# Reading an antibody interface with Glutaredoxin 3

The target was Glutaredoxin 3: MANVEIYTKETCPYCHRAKALLSSKGVSFQELPIDGNAAKREEMIKRSGRTTVPQIFIDAQHIGGCDDLYALDARGGLDPLLK

The starting antibody Fv, numbered sequentially along each chain, was: VH: QVQLQQSGAELARPGASVKLSCKASGYTSRTDYANWVKQRTGQGLEWIGEILPYIDTTYYNEKFKGKATLTADKSSSTAYMQLSSLTSEDSAVYFCTREDINTGDGSDAGEYWGQGTLVTVSA VL: QAVVTQESALTTSPGETVTLTCRSSTGAITDDDDVNWVQEKPDHLFTGLIGGNLNRVPGVPARFSGSLIGDKAALTITGAQTEDEAIYFCALWVGGYYVFGGGTKLTVL

Modelled complex:
């Protein structure tokens, strides 16, 4: 179904909260840890224009961070993207 | 402005249970996260656990599994923590903290603290 | 497990700028980390100062700011006031836990 990607770091509580929302939808997602990986961090920055984690992409569309994901779901916009 | 009101002091005997509450008002976002923190005299701060009421998910510090149970009532914006099988080691002040995520660019999250609830366990 | 380290005590004077630091045993603290700074005043009065993305909590005086200095998080008080005498804690999310530092007692003389 949808290709969900999330850039993460172990020291970011918003990362586990974002993953928790995605998991509550019953979807699989590809986690892209940036811990100790400068190339992966640079990839995230280039794709998102942001330097913080998490950054969520659904079918290559940049959704944003944890707060953006929760806001999208609260307004009913997340489920349609996950199909 | 977010405000957190915790329930009043508890005096309990060993082996009993108490249930603490933390009611939030003034939130500007639809999502919040409630955390609980323990402070004993002469001890630092210990994180007990977190509840994400939006999806009804809890996370616990391993030290407090079996001791603390976190729940929430979204309709009243109230988070709860039950402490069971009380011992003198549970005598402490317990704080709730909550976040109000003021999204836009994803950068602004306010962390707010309740006034604390004193729990005294004495034989 | 993870240890969060802070200065045990610092002394400053009214009008001075003072910086408190917070170090993680697990590695450098970066701008993707959730660093929370809290002030404890007498009678267990806790006030959140700095929250996610190093932003000041609404209502907190502008003299408080969060930043990164090298591998550490920092809380800077620009123009310290006598009412800033307090204990300051930082907290980090590490290994699935919020971990608090031991707190820095700031004395303003």

All structures and binding effects described here were predicted by computation, and none was measured in a laboratory.

## The light-chain tryptophan and the loops around Tyr70

The first trial made the substitution L:W93L (L: and H: mark the antibody's light and heavy chains, and target residues have no prefix). In CDR-L3, L:Trp93 lay against Thr11, Cys12, Pro13 and His16. After L:W93L, the binder was predicted to bind far more loosely than the template, the best design so far. The variant could not be placed reliably on the target, but leucine was probably too small to replace the broad indole ring.

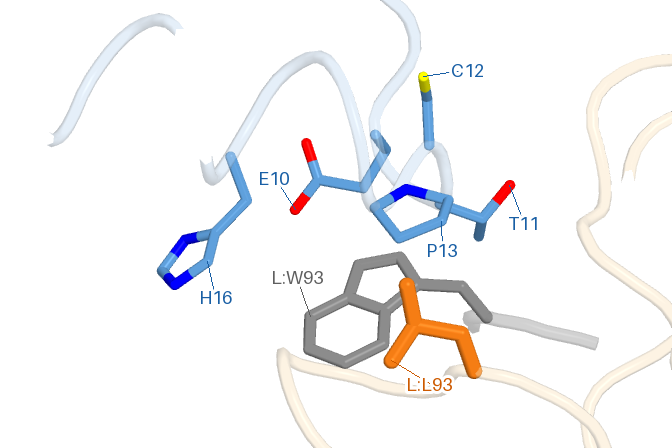
L:W93L, with the old side chain in gray, the new one in orange, and target residues Glu10, Thr11, Cys12, Pro13 and His16 in blue. Each close-up shows one of several predicted models, with close polar atoms joined by dashes; the text counts only contacts that most of the models share.

H:T31R replaced a CDR-H1 threonine that rested on Tyr70. The variant kept its predicted affinity, and the template stayed unchanged. Arginine also rested on Tyr70, while L:Asp34 lost touch with Tyr14. The longer side chain apparently fit without finding a partner for its charge.

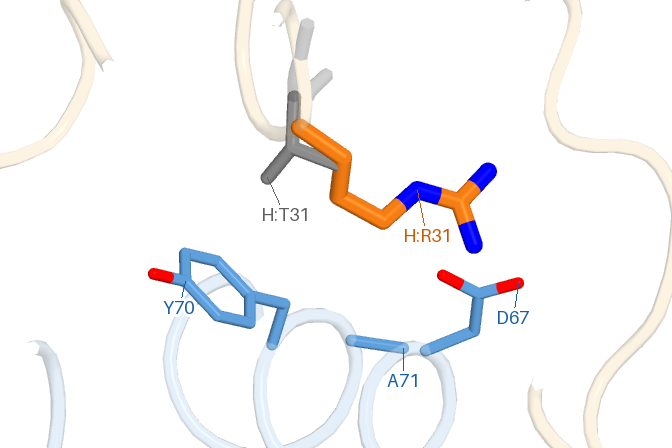
H:T31R beside Asp67, Tyr70 and Ala71.

Next came H:T31W + L:N53Y + L:W93N. In the template, H:Thr31 touched Tyr70, L:Asn53 grazed Thr52, and L:Trp93 covered the patch around Pro13. The combination seemed to hurt computed binding badly and was dropped. H:Trp31 reached Tyr70 and Ala74, and L:Tyr53 met Tyr14, but L:Asn93 held only Pro13. Losses elsewhere included the salt bridge from L:Asp32 to Arg41. Given the first trial, removing the light-chain indole was the likeliest cause.

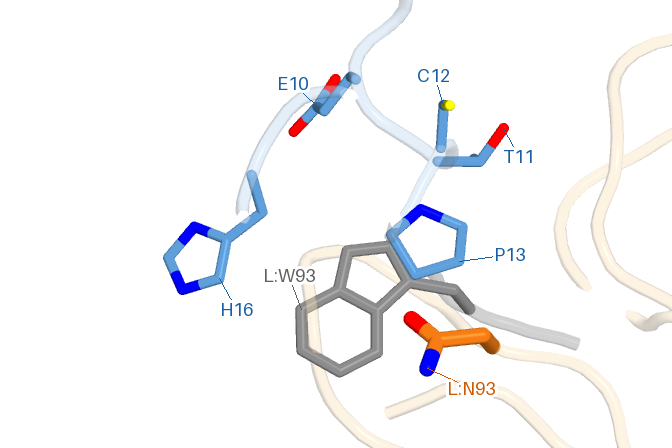
L:W93N beside Thr11, Cys12, Pro13 and His16.

H:R30F + H:Y54M changed an arginine that brushed Ala74 and a CDR-H2 tyrosine that packed against Leu21, Tyr70 and Asp73, hydrogen bonding to the last. The prediction flagged a possible affinity loss, so neither substitution was kept. H:Phe30 made no lasting contact, and H:Met54 retained only Tyr70. Losing the tyrosine's ring and hydroxyl probably mattered more, although the two substitutions were not separated.

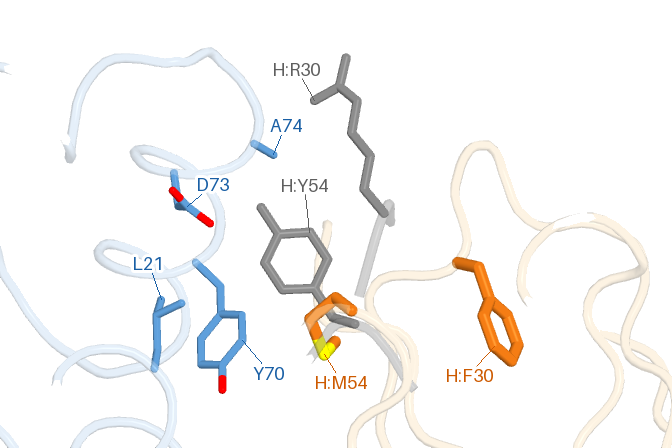
H:R30F + H:Y54M with Leu21, Tyr70, Asp73 and Ala74.

## The rim and the polar contacts

L:V94E put a charge where valine had no stable contact with the target. The modelled variant seemed to bind about as strongly as the template, which stayed in place. L:Glu94 only skimmed Glu10 and Thr11, and L:Gly95 gained a backbone-to-backbone hydrogen bond with Glu10. This side chain was probably too peripheral to matter much.

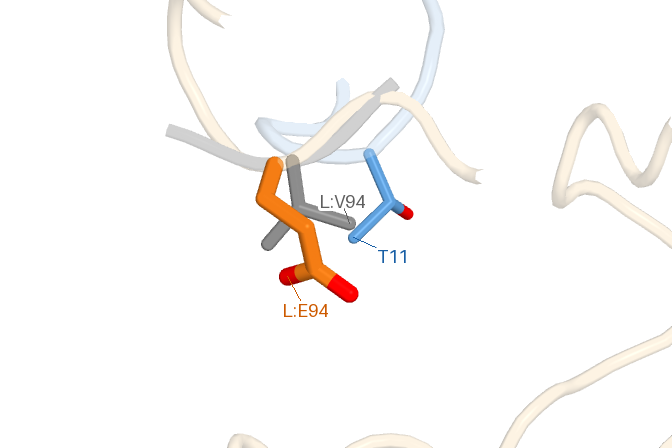
L:V94E near Thr11.

H:T31V + H:Y54T + H:T103W altered each heavy-chain CDR. H:Thr31 had touched Tyr70, H:Tyr54 had spanned Leu21, Tyr70 and Asp73, and H:Thr103 had scarcely reached Asp67. After these substitutions, the binder was expected to bind more loosely and was set aside. H:Val31 contacted Asp67 and Tyr70, and H:Trp103 met Asp67 through packing and a backbone hydrogen bond, but H:Thr54 disengaged. The missing tyrosine plausibly outweighed the additions.

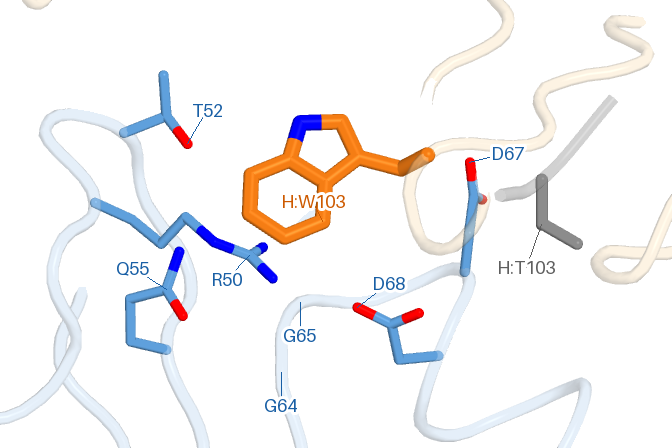
H:T103W among Arg50, Thr52, Gln55, Asp67 and Asp68.

H:E50L + L:D33S removed two carboxylates. H:Glu50 had formed a salt bridge with Arg17 and a hydrogen bond to His16, and L:Asp33 had done the same with Lys9 and Thr11, respectively. The variant lost a great deal of predicted affinity and was discarded. No dependable binding geometry emerged, so its contacts were unknown. One possible reason was that leucine left Arg17 short of a charge partner inside the interface.

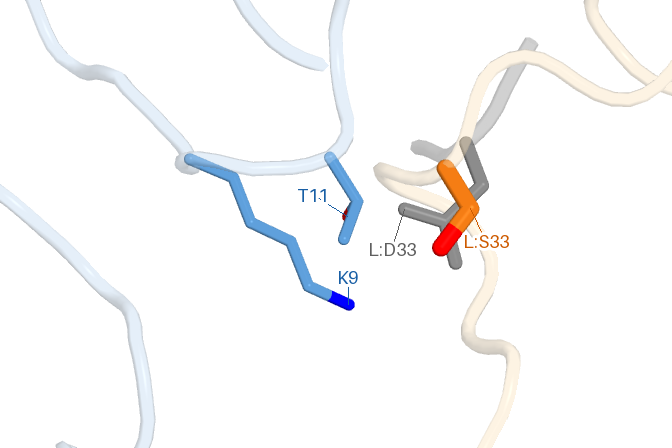
L:D33S near Lys9 and Thr11, with the variant overlaid on the template's pose.

H:I55L + H:G104R changed an isoleucine lying on Ala20, Leu21 and Ser24 and a glycine at the edge of Asp68. The pair seemed to do nothing for computed binding and was not carried forward. H:Leu55 traded Ser24 for Tyr70, and H:Arg104 only brushed Asp67. H:Leu52 and H:Ile101 also gained contact with Tyr70, while H:Glu99 lost its hydrogen bond to Tyr14, so gains and losses may have cancelled.

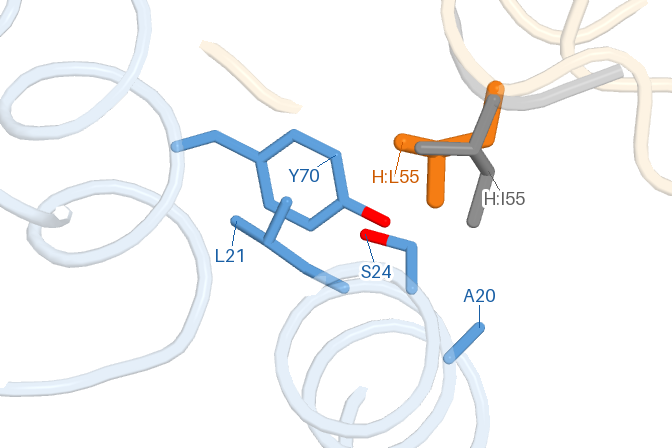
H:I55L with Ala20, Leu21, Ser24 and Tyr70.

## CDR-H1 and CDR-L1

In H:Y33F + L:D34E, the original tyrosine lay against Arg17, and the aspartate against Pro13 and Tyr14. The prediction flagged a possible affinity gain, and the variant became the template. H:Phe33 kept Arg17 and added Tyr70, while L:Glu34 kept the aspartate's partners. Shedding the hydroxyl may have let the heavy-chain ring settle against Tyr70, but neither substitution was tested alone.

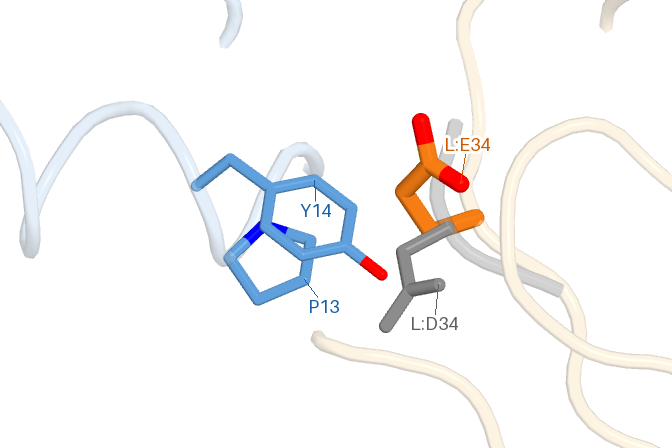
L:D34E beside Pro13 and Tyr14.

H:T31I + L:D33S + L:E34Y followed. In this template, H:Thr31 touched Asp67 and Tyr70, L:Asp33 hydrogen bonded to Thr11, and L:Glu34 lay on Pro13 and Tyr14. The modelled variant seemed to bind more strongly than the template, and all three substitutions were adopted. H:Ile31 added Cys66, whereas L:Ser33 only grazed Lys9 and Thr11. L:Tyr34 covered Cys12, Pro13 and Tyr14 and hydrogen bonded to the Val53 backbone. Extra packing may have helped, though its source was not isolated. Because serine was tolerated here, H:E50L became the main suspect in the earlier H:E50L + L:D33S loss.

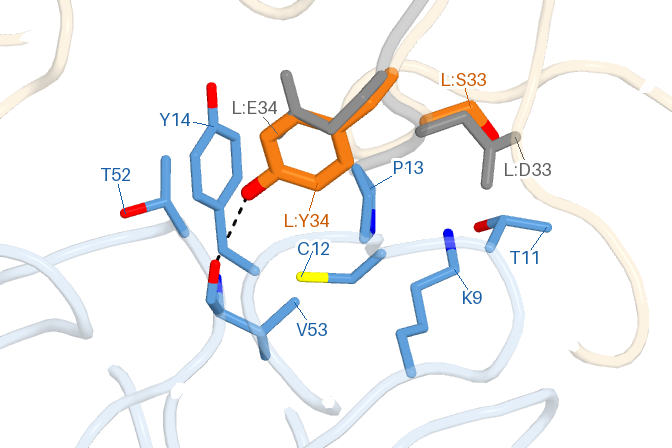
L:D33S + L:E34Y with Lys9, Thr11, Cys12, Pro13, Tyr14 and Val53.

L:D32E + L:N53P changed an aspartate salt-bridged to Lys9 and Arg41 and an asparagine that skimmed Thr52. The variant kept its predicted affinity and did not replace the template. L:Glu32 packed against the target's Lys9, Ile34 and Arg41 but formed a salt bridge only with Arg41, and L:Pro53 stayed marginal. Added contacts, including a hydrogen bond from L:Ser33 to Thr11, may have balanced the lost charge pair.

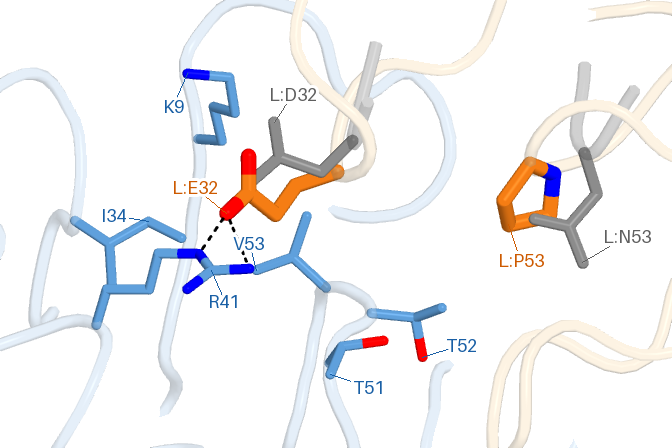
L:D32E + L:N53P with the target's Lys9, Ile34, Arg41 and Thr52.

## Packing around Tyr70 and Pro13

H:L52I moved the branch point of a CDR-H2 side chain that rested on Arg17. The change seemed to help computed binding and joined the template. H:Ile52 touched both Arg17 and Tyr70. Leucine and isoleucine are the same size, so the benefit probably came from shape, with the earlier branch letting one side chain span both target helices.

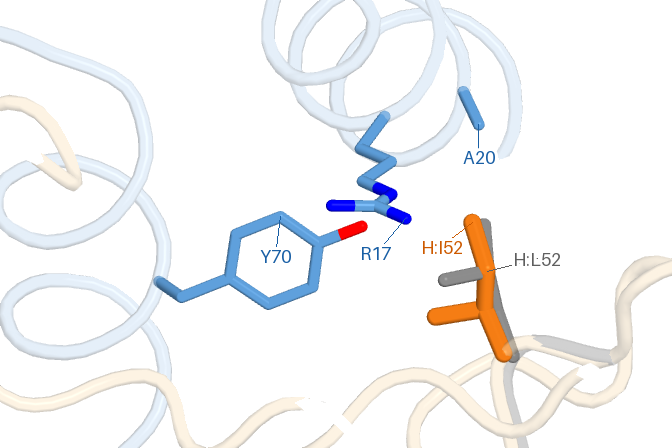
H:L52I with Arg17, Ala20 and Tyr70.

L:Y34D restored the starting aspartate in place of the tyrosine that covered Cys12, Pro13 and Tyr14 and bonded to Val53. After L:Y34D, the binder was predicted to bind much as before, and the template kept its tyrosine. L:Asp34 touched only Pro13, and H:Tyr54 lost Leu21. The contacts did not explain this tolerance, which suggested that the tyrosine's arrival had contributed less than its appearance implied.

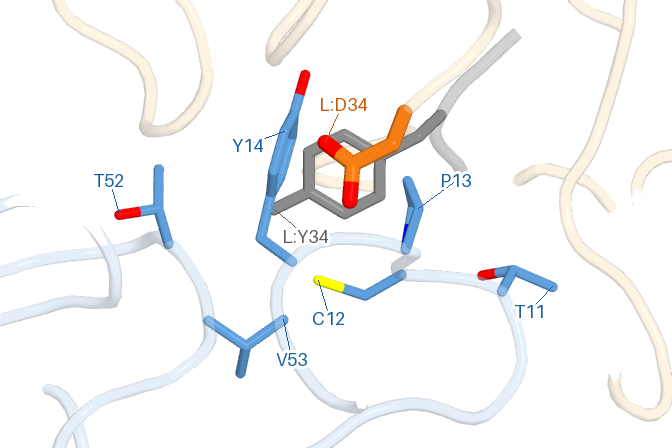
L:Y34D beside Cys12, Pro13, Tyr14 and Val53.

H:I52V + H:I101V shortened two isoleucines, the first touching Arg17 and Tyr70 and the second, in CDR-H3, touching Cys66, Asp67 and Tyr70. The variant lost predicted affinity, so both isoleucines stayed. H:Val52 held only Tyr70, and H:Val101 lay against Tyr14 and Asp67. Looser packing at either or both sites probably outweighed a new salt bridge from L:Asp31 to Arg41.

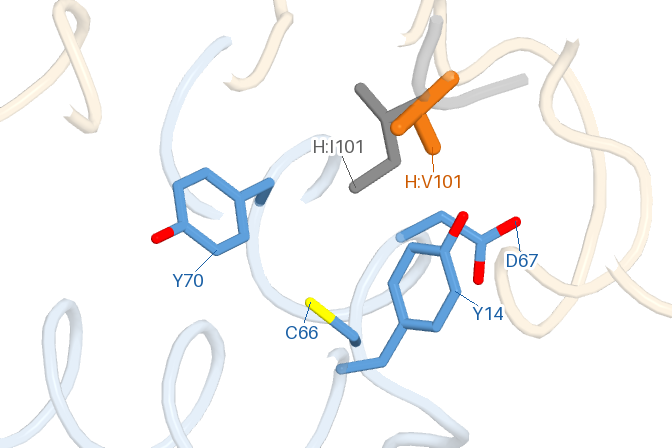
H:I101V with Tyr14, Cys66, Asp67 and Tyr70.

Another trial combined H:Y54R + H:D105Q + L:W93N. H:Tyr54 now packed against Leu21, Tyr70, Asp73 and Ala74, hydrogen bonding to Asp73 and the Ala74 backbone. H:Asp105 bonded to Thr52 and, through its backbone, to Asp67, while L:Trp93 still covered the Pro13 patch. The prediction flagged a possible large affinity loss, and the template stood. H:Arg54 formed a salt bridge with Asp73 but left Leu21, H:Gln105 disengaged, and L:Asn93 again held only Pro13. The binder also shifted on the target, losing hydrogen bonds to Tyr14, His16 and Val53 while gaining others to Thr11. The missing indole probably contributed, but all three substitutions could have played a part.

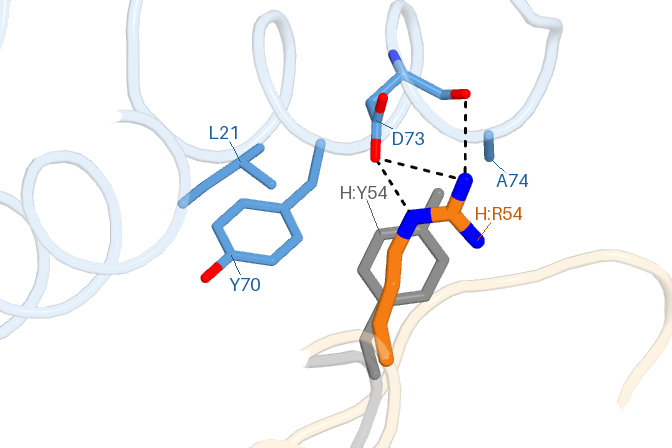
H:Y54R with Leu21, Tyr70, Asp73 and Ala74.

H:I101T put a smaller, polar side chain where isoleucine met Cys66, Asp67 and Tyr70. The modelled variant seemed to bind less strongly than the template and was dropped. H:Thr101 hardly reached Asp67, and H:Gly104 lost its backbone hydrogen bond to that residue. The isoleucine's nonpolar bulk likely both filled this site and steadied the loop.

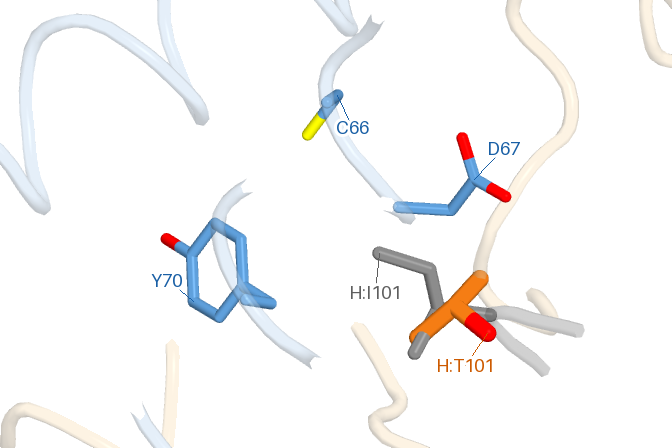
H:I101T beside Cys66, Asp67 and Tyr70.

L:W93L was then tried on the current template, where the tryptophan still contacted Thr11, Cys12, Pro13 and His16. The change seemed to hurt computed binding severely, and the tryptophan stayed. Leucine reached only Thr11 and Pro13. L:Tyr98 also let go of Pro13 and Arg17, and H:Tyr59 lost its bond to the His16 backbone, suggesting that the indole supported neighbouring contacts as well as its own.

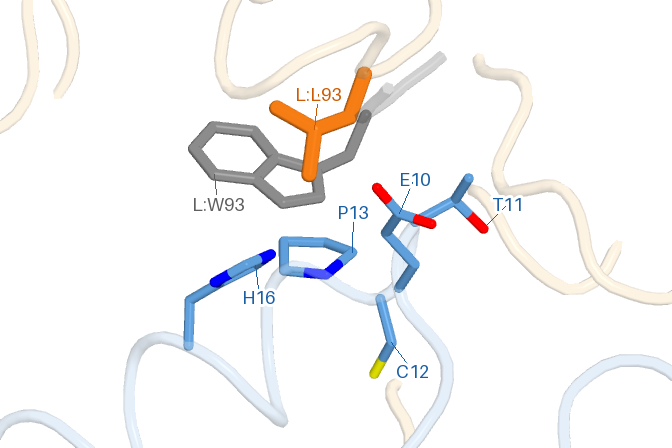
L:W93L with Thr11, Cys12, Pro13 and His16.

L:Y34F removed the hydroxyl from the tyrosine that bonded to the Val53 backbone and lay over Cys12, Pro13 and Tyr14. After L:Y34F, the binder was expected to bind as before, leaving the template unchanged. Phenylalanine preserved the packing without the hydrogen bond. As the aspartate had suggested, that bond probably added little, perhaps because water could satisfy the backbone equally well.

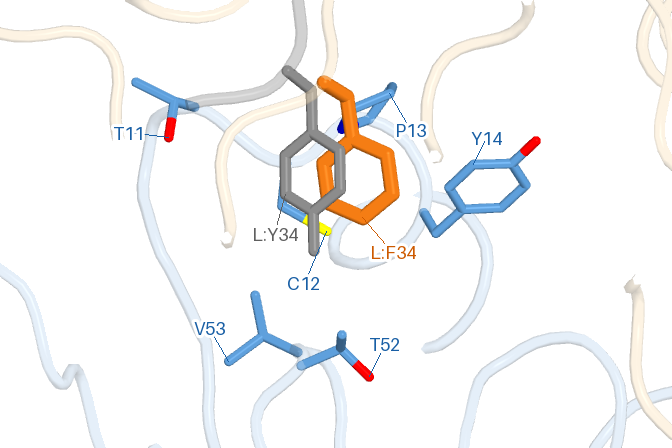
L:Y34F beside Cys12, Pro13, Tyr14 and Val53.

## The whole interface

The best design carried H:T31I + H:Y33F + H:L52I + L:D33S + L:D34Y. It had a confidently modelled interface and was predicted to bind far better than the starting antibody.

Its sequence was: VH: QVQLQQSGAELARPGASVKLSCKASGYTSRIDFANWVKQRTGQGLEWIGEIIPYIDTTYYNEKFKGKATLTADKSSSTAYMQLSSLTSEDSAVYFCTREDINTGDGSDAGEYWGQGTLVTVSA VL: QAVVTQESALTTSPGETVTLTCRSSTGAITDDSYVNWVQEKPDHLFTGLIGGNLNRVPGVPARFSGSLIGDKAALTITGAQTEDEAIYFCALWVGGYYVFGGGTKLTVL

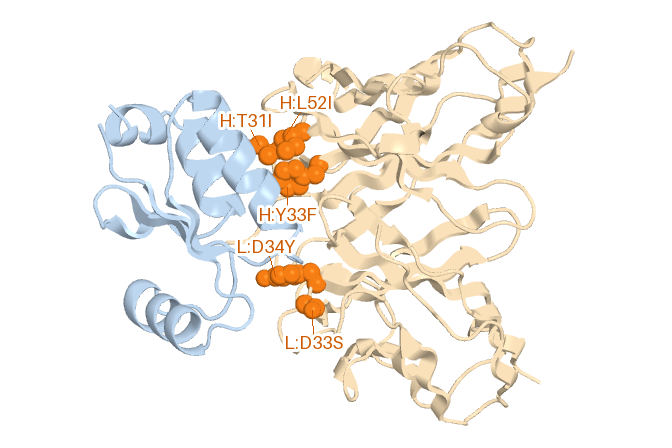
The final complex, with the target in pale blue, the binder in pale orange, and side chains that differ from the start as orange spheres.

The predictions favored a broad aromatic surface over Thr11, Cys12, Pro13 and His16: every variant that replaced L:Trp93 fared far worse. They also favored closely fitted nonpolar side chains around Tyr70. Single substitutions supported H:Ile52 and H:Ile101, whereas H:Ile31 and H:Phe33 were supported only in combinations. Grouped trials likewise pointed to keeping H:Tyr54 against Leu21 and Asp73, and an acid at H:50 facing Arg17, which H:Glu99 also paired with.

The predictions left more freedom at L:34, where tyrosine, phenylalanine and aspartate performed alike, and gave no sign of reward for new charges at H:31, H:104 or L:94. What they argued against was shrinking the aromatics at L:93 and H:54, trimming the isoleucines at H:52 and H:101, or taking a charge partner away from Arg17.